Client: The target is the bacterial regulatory protein RecX: MGMASDAEVRETAIRLLARREHSRRELAFKLDGRGFDREQVDPILDDLESRGLLSDVRFAEFFVRSRVSNGCGPLRIRAELRERGVEDGVIAGQLAEVDADWCELAAQVRRKRFGEPIPGEFKQRAKQMRFLQYRGFESEQIRAAVRGDEWD

My starting antibody Fv is: VH: EVQLVESGGGVVQPGRSLRLSCAASGFTFSDSGMHWVRQAPGKGLEWVAVIWVGDNSEYYADSVKGRFTISRDNSKSTLYLQMNNLRAEDTAVYYCAREYKIRIGGKILYYYILGYWGQGTLVTVSS VL: QSVLTQPPSVSAAPGQKVTISCSGSSSNSGIDGLSWYQQLPGTAPKLLIYDNYRRPSGIPDRFSGSKSGTSATLGITGLQTGDEADYYCGTIDFDEMRQVFGGGTKLTVL

Predicted starting complex, target first:
Amino acid sequence: MGMASDAEVRETAIRLLARREHSRRELAFKLDGRGFDREQVDPILDDLESRGLLSDVRFAEFFVRSRVSNGCGPLRIRAELRERGVEDGVIAGQLAEVDADWCELAAQVRRKRFGEPIPGEFKQRAKQMRFLQYRGFESEQIRAAVRGDEWD
Amino acid sequence: EVQLVESGGGVVQPGRSLRLSCAASGFTFSDSGMHWVRQAPGKGLEWVAVIWVGDNSEYYADSVKGRFTISRDNSKSTLYLQMNNLRAEDTAVYYCAREYKIRIGGKILYYYILGYWGQGTLVTVSS
Amino acid sequence: QSVLTQPPSVSAAPGQKVTISCSGSSSNSGIDGLSWYQQLPGTAPKLLIYDNYRRPSGIPDRFSGSKSGTSATLGITGLQTGDEADYYCGTIDFDEMRQVFGGGTKLTVL
Repeated sequence: MGMASDAEVRETAIRLLARREHSRRELAFKLDGRGFDREQVDPILDDLESRGLLSDVRFAEFFVRSRVSNGCGPLRIRAELRERGVEDGVIAGQLAEVDADWCELAAQVRRKRFGEPIPGEFKQRAKQMRFLQYRGFESEQIRAAVRGDEWD
Repeated sequence: EVQLVESGGGVVQPGRSLRLSCAASGFTFSDSGMHWVRQAPGKGLEWVAVIWVGDNSEYYADSVKGRFTISRDNSKSTLYLQMNNLRAEDTAVYYCAREYKIRIGGKILYYYILGYWGQGTLVTVSS
Repeated sequence: QSVLTQPPSVSAAPGQKVTISCSGSSSNSGIDGLSWYQQLPGTAPKLLIYDNYRRPSGIPDRFSGSKSGTSATLGITGLQTGDEADYYCGTIDFDEMRQVFGGGTKLTVL
């Protein structure tokens, strides 16, 4: 079969969704990578959305939980969800609904990487703060994690 | 158009000093982490040093620590590498590199991702 | 101390797919990011992939990256003779705040 039928596109999409949630953009990208034509793909994705098999909201919920469990901060999660085509309102809703204490998560991530002792010297504190910035935590969360510092 | 132009390379005897410069343009120099990376002839990449954005913290590879000093002059948009007590194993092409930046809510999330490179300057240390 | 291990060489014919592996110590997590660099003969290195799979603007999508545990893979599809180059993986060692490069992989397009 040289050219894909609508059935082939749909079967592939459903197989991908059966493995995990996808955003619409991520699923479209994977189907494009398999050579399926965009004009053929878009109506099929519309149908899958109308049937509830494809949902950016469920994808975002799954994604946030997974990234939180991997020690990822809210700035990084937001950026990654935007890249996957999730709208800002959905992102904000899911970040608000996940029951995460971001300050405590940042502290846990710091301890796992550098050990229990709070850094006392400036150079060691700067190193740990840079790491937490990379993980996507916000300034208040980072300051709380290095503890005891009342920074200007 | 980010541009990085290294200069100051040349042939020097072991034990001598040399100062490399990297003239930068096309970006706000003071907002960028800057690195030196070297490559000995026929060999792979070896990271040498970094100077951080903000607090200008400096970090060095073990092979150069105590002998090399990275610095920058933000008013001239220029990065420097002072190389003292040069050895034959320091013979390499020296690249200046700038970190790739992505800002989220005004914050930089990515560090040590070397998105922009100069064309290099050759340092040869031989008697 | 982190060490990144790459095969010294790989080869494939034009139009084929090739993969280049990069194996590290357990010091990195899946969100710490790994970069790939291409160095064409006689030129400076060029960033291809950052943060495991992200492409900077201007890098064609036939270059892809993935990571599983401490192992990462650069994939190149639709191989062209112009892809013949050395390829380096890189990551940050957060213990010492140093960049670490793999030893490099020479890709030959036959």

Where do they meet?

Consultant: On a largely helical surface rich in arginine and lysine, including Leu75 to Arg84, Arg113, and Lys123 to Arg135. H: and L: mark the antibody's heavy and light chains, each numbered sequentially; unprefixed residues belong to RecX. All structures and binding changes here are computed, not measured.

Client: What happens with L:D32P, L:G33R and L:R54D?

Consultant: Predicted affinity falls sharply, and no reliable pose emerges. In the parent, the best design so far, L:Asp32 forms a salt bridge with Arg135, the L:Gly33 backbone hydrogen-bonds to Tyr134, and L:Arg54 pairs with Glu83. Reversing that last charge could cause repulsion, but the swaps aren't tested separately.

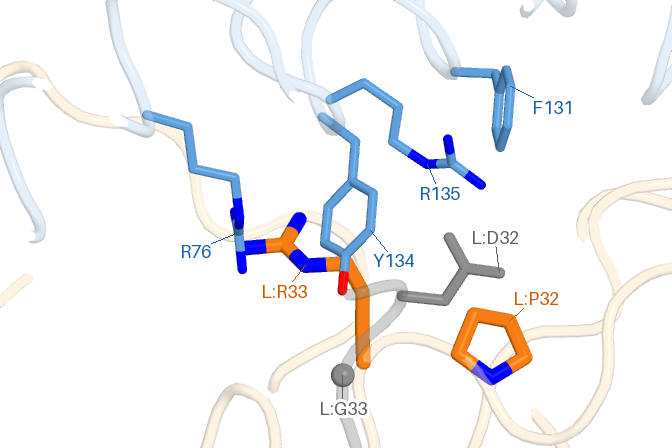
L:G33R and L:D32P overlaid on the parent's pose near Tyr134 and Arg135, with old side chains gray, new ones orange and target residues blue. Here and below, any dashes link polar atoms that lie close in one sampled model; the description keeps to bonds found in a majority of the models.

Client: And H:G33A, H:S57V and L:D32E?

Consultant: The predicted effect is positive, making this the parent. H:Val57 packs against Lys123, where serine had no steady contact. The longer L:Glu32 trades Tyr134 and Arg135 for a salt bridge with Arg113. H:Ala33, like the glycine, has no lasting contact. Credit belongs to the set.

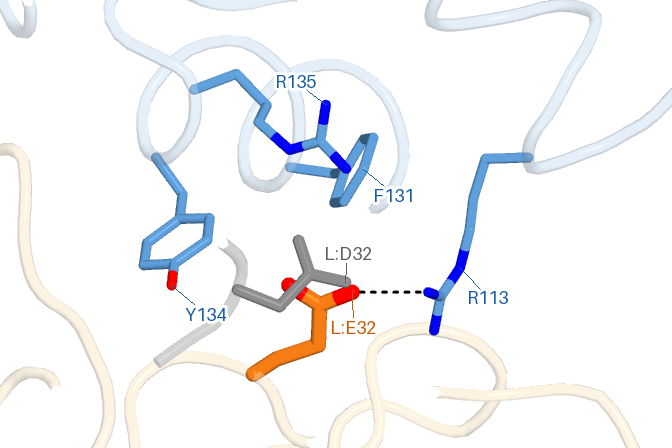
L:D32E with Arg113, Phe131, Tyr134 and Arg135.

Client: What about H:I108V, H:L109Q, H:Y111N and L:S29L?

Consultant: This round has a large negative predicted effect, leaving no trustworthy pose. H:Tyr111 had packed against Arg130, Gln133 and Tyr134 and hydrogen-bonded to Gln133, while the other three only grazed RecX. Losing that ring is a plausible cause.

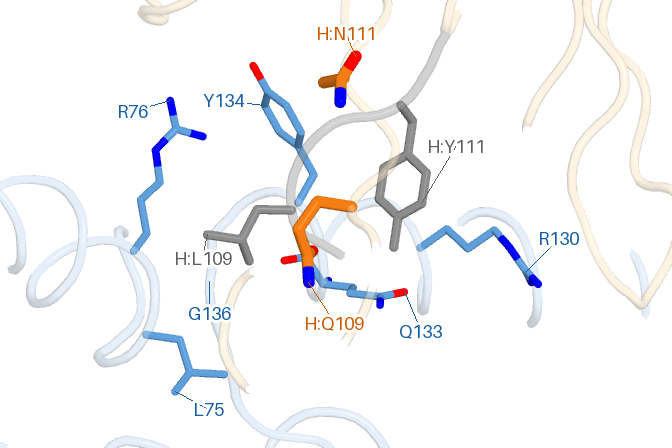
H:L109Q and H:Y111N near Arg76, Arg130, Gln133 and Tyr134.

Client: How does L:I31E do?

Consultant: Predicted affinity rises greatly, and it becomes the parent. Isoleucine had no steady contact; glutamate brushes Lys112, Arg113, Tyr134 and Arg135. Such light contact hardly explains the gain, though an acid probably suits this positive patch. Elsewhere, H:Asp55 gains a salt bridge with Arg130 and H:Ile104 packs on Leu75, while H:Tyr111 loses its packing on Arg130.

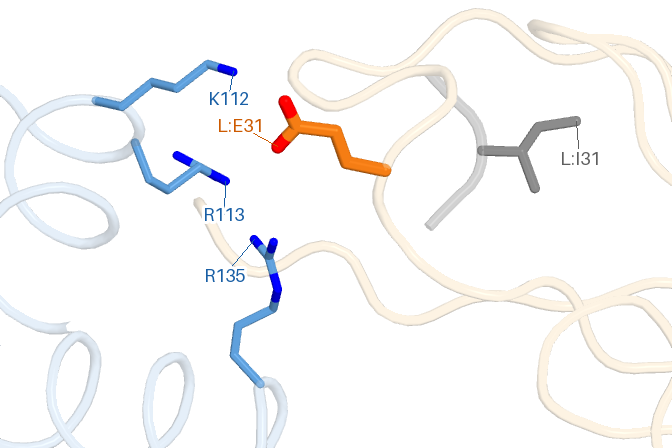
L:I31E near Lys112, Arg113 and Arg135, with the old binder overlaid on the new pose.

Client: And H:Y59W?

Consultant: Predicted affinity is essentially unchanged, so the parent stays. Tyrosine packs on Lys123, and the larger tryptophan also reaches Lys127 and Arg130. However, Arg130 loses its bonds to H:Asp55 and the H:Val53 backbone, which may cancel the gain.

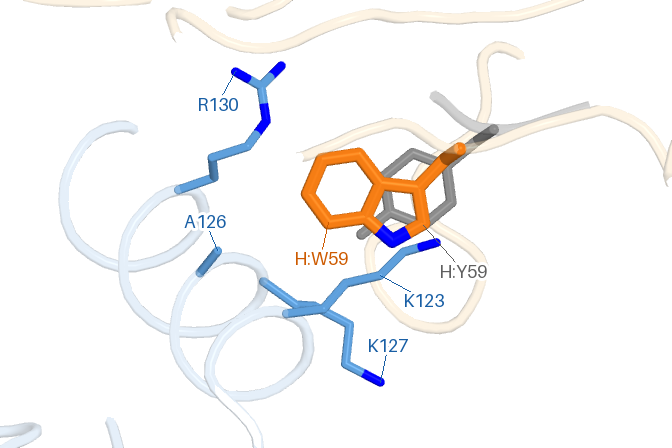
H:Y59W with Lys123, Ala126, Lys127 and Arg130.

Client: What do H:E58G, H:G105S, H:Y112F and L:Y53T do?

Consultant: Their predicted effect is neutral, and none is kept. H:Phe112 retains tyrosine's packing on Arg130, Gln133 and Tyr134, but has no hydroxyl to bond with Gln133. Hydrogen bonds from the H:Glu58 backbone to Lys123 and from L:Tyr53 to Arg84 also disappear, while H:Ser105 skims Arg78 and Arg82. Those bonds seem dispensable, although a new one from the L:Glu31 backbone to Tyr134 may compensate.

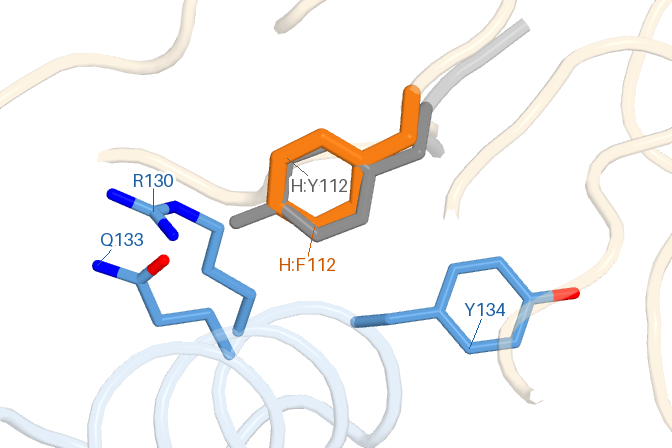
H:Y112F with Arg130, Gln133 and Tyr134.

Client: How about H:L109F?

Consultant: Predicted affinity falls. Leucine packs on Leu75 and Arg76; phenylalanine keeps both and adds Ala79, Tyr134 and Gly136. Nearby H:Tyr111 loses its packing on Arg76, but the contacts don't clearly explain the decline. Covering more surface doesn't guarantee a gain.

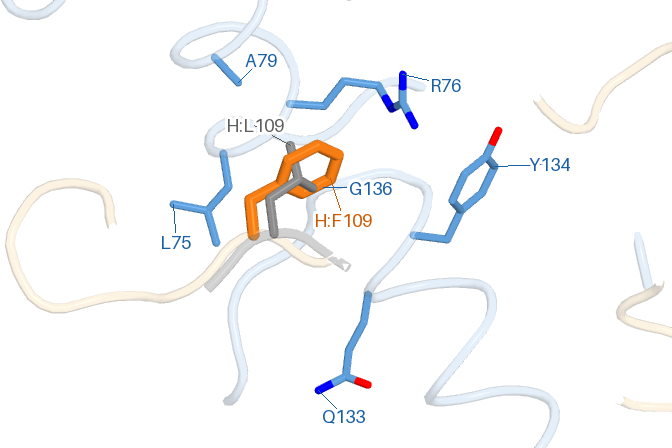
H:L109F among Leu75, Arg76, Ala79, Tyr134 and Gly136.

Client: What comes of L:D95A?

Consultant: Little change in predicted affinity, and the parent stands. Alanine gives up the salt bridge with Arg113 but preserves the backbone hydrogen bond to Lys127. The bridge may be redundant, with L:Glu31 and L:Glu32 also near Arg113.

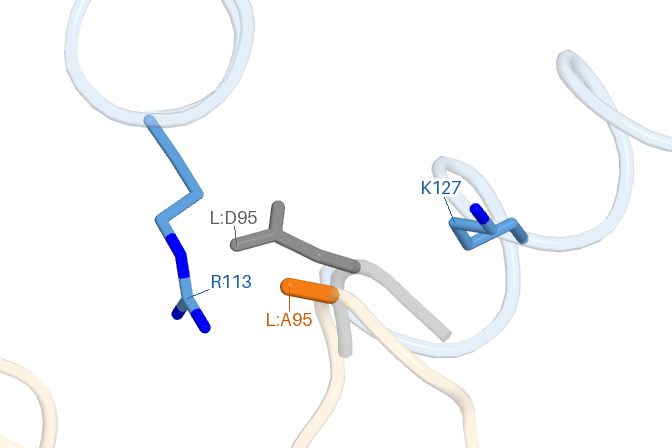
L:D95A with Arg113 and Lys127.

Client: And H:Y111W, L:D51T and L:R54K?

Consultant: Together they have a negative predicted effect. L:Thr51 cannot keep aspartate's salt bridge with Arg76, and H:Trp111 only brushes that arginine, where tyrosine packed against it. L:Lys54 pairs with Glu83 alone, whereas arginine's broader charged group also engaged Glu80. Any of these losses could contribute.

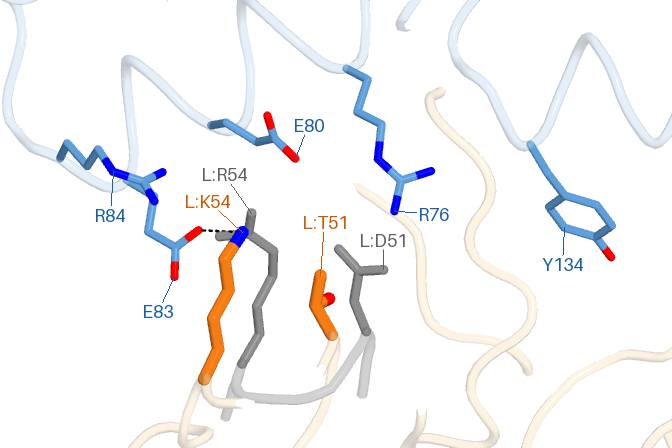
L:R54K and L:D51T near Arg76, Glu80, Glu83 and Arg84.

Client: What about H:I102D, L:N28E, L:E32P and L:Y50H?

Consultant: Predicted affinity drops steeply. The pose shifts, and H:Ile104 loses its packing on Leu75, Arg78 and Ala79. L:Pro32 rests on Tyr134 in place of glutamate's bridge to Arg113. H:Asp102 and L:His50 lose faint contacts with Ala79 and Glu83 respectively, and L:Glu28 makes none that lasts. A charge near nonpolar Ala79 or proline's rigidity might drive the shift.

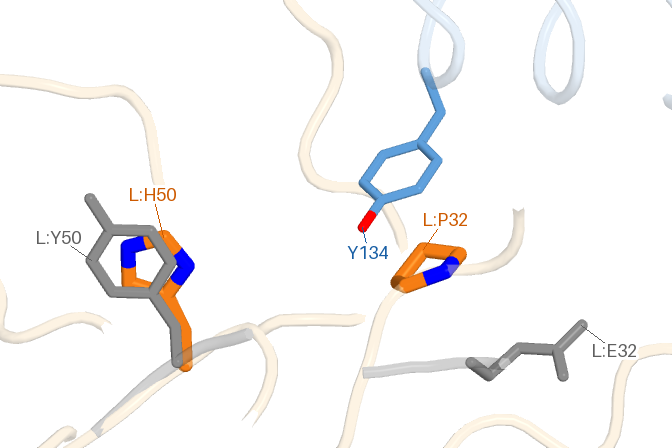
L:E32P and L:Y50H with Tyr134, the old binder overlaid on the new pose.

Client: And L:N28E by itself?

Consultant: The predicted effect is negligible, so it isn't adopted. Neither asparagine nor glutamate steadily touches RecX. That points to the other swaps in the previous round, and suggests that added negative charge needs the right location to help.

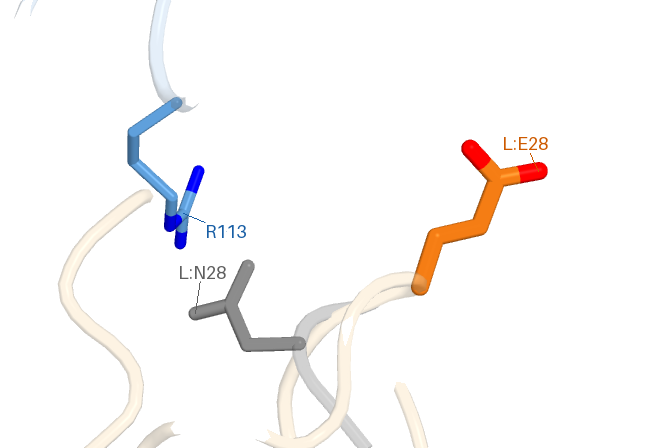
L:N28E with Arg113.

Client: How do H:Y59W, L:F94L, L:D95L and L:M97F fare?

Consultant: Predicted affinity goes down. L:Phe94 packed on Arg130, Phe131 and Tyr134; the smaller leucine keeps only Phe131. Arg113 loses its bridges to both L:Asp95 and L:Glu32. L:Phe97 adds Phe131 to methionine's contacts, and H:Trp59 adds Lys127. Since H:Y59W alone was neutral, the light-chain swaps are the likelier cause.

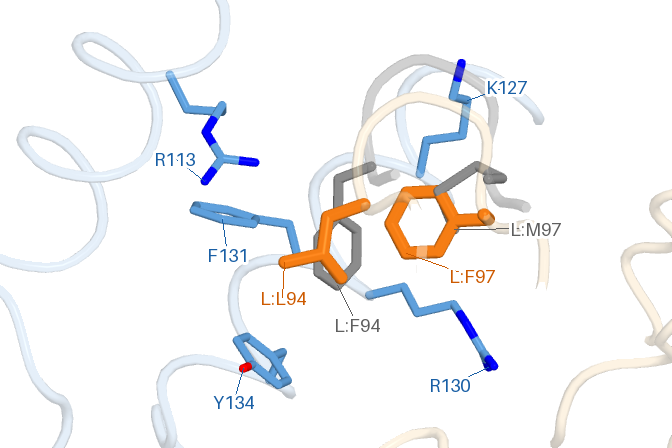
L:F94L and L:M97F near Lys127, Arg130, Phe131 and Tyr134.

Client: What follows from H:W52A, H:I102Y, L:F94D and L:D95S?

Consultant: A strongly negative predicted effect, with no dependable pose. Two rings that packed on Arg130 are gone, H:Trp52 and L:Phe94, and the latter's site beside Phe131 and Tyr134 probably suits a charge poorly. The swaps also remove an acid paired with Arg113 and add bulk near Ala79, so blame remains uncertain.

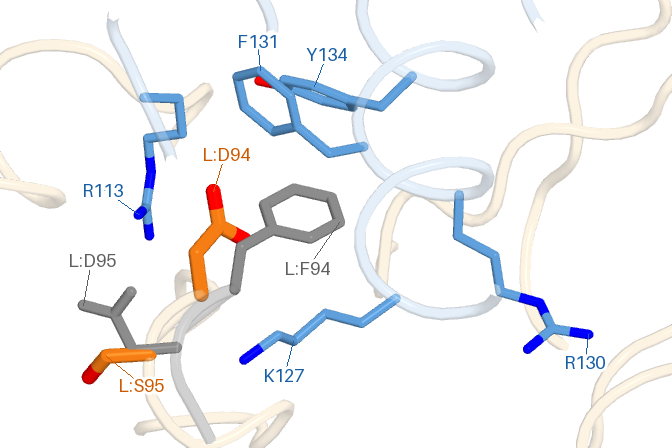
L:F94D and L:D95S overlaid on the parent's pose near Arg113, Arg130, Phe131 and Tyr134.

Client: And H:W52Y, H:L109Y, L:E32A and L:P56M?

Consultant: Predicted affinity rises, giving a new parent. H:Tyr109 keeps leucine's packing, adds Tyr134 and Gly136, and hydrogen-bonds to Arg76 and the Tyr134 backbone. Its hydroxyl may supply what phenylalanine lacked, though this swap isn't tested alone. H:Tyr52 still packs on Arg130, L:Ala32 exchanges the Arg113 bridge for packing on Tyr134, and L:Met56, like proline, has no steady contact.

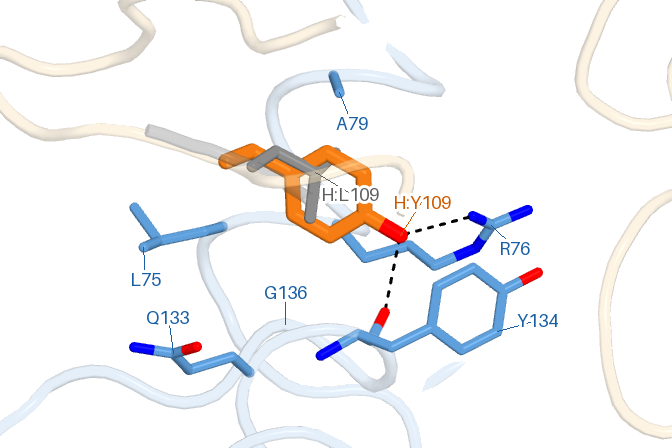
H:L109Y among Leu75, Arg76, Tyr134 and Gly136.

Client: Which design comes out best overall?

Consultant: That one, with predicted affinity far above the start and a confidently modelled interface. Relative to the start, it carries H:G33A, H:W52Y, H:S57V, H:L109Y, L:I31E, L:D32A and L:P56M.

Its sequence is: VH: EVQLVESGGGVVQPGRSLRLSCAASGFTFSDSAMHWVRQAPGKGLEWVAVIYVGDNVEYYADSVKGRFTISRDNSKSTLYLQMNNLRAEDTAVYYCAREYKIRIGGKIYYYYILGYWGQGTLVTVSS VL: QSVLTQPPSVSAAPGQKVTISCSGSSSNSGEAGLSWYQQLPGTAPKLLIYDNYRRMSGIPDRFSGSKSGTSATLGITGLQTGDEADYYCGTIDFDEMRQVFGGGTKLTVL

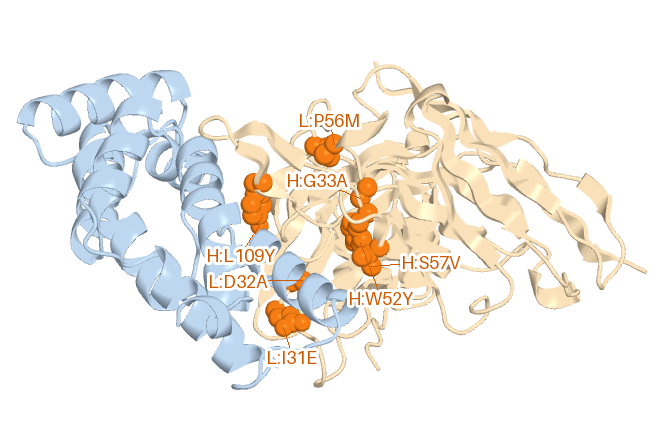
The final complex, target pale blue and binder pale orange, with side chains that differ from the start as orange spheres.

Client: So what does RecX want from a binder?

Consultant: The predictions favor an acid at L:31, the only swap to help on its own, which ends up paired with Arg113. They favor aromatic rings around Arg130, Phe131 and Tyr134, supplied by H:Tyr52, H:Tyr112 and L:Phe94. Near Leu75, the best design uses nonpolar H:Ile104 and the ring and hydroxyl of H:Tyr109. It also keeps H:Asp55 paired with Arg130, L:Asp51 with Arg76, and L:Arg54 against Glu83. H:59 tolerates tryptophan, and L:95 alanine.

Avoid phenylalanine at H:109. On weaker evidence from grouped swaps, also avoid shrinking the rings at H:52, H:111 or L:94 to nonaromatic residues, putting proline at L:32 or bulk at L:33, and disturbing the charges at L:51 and L:54.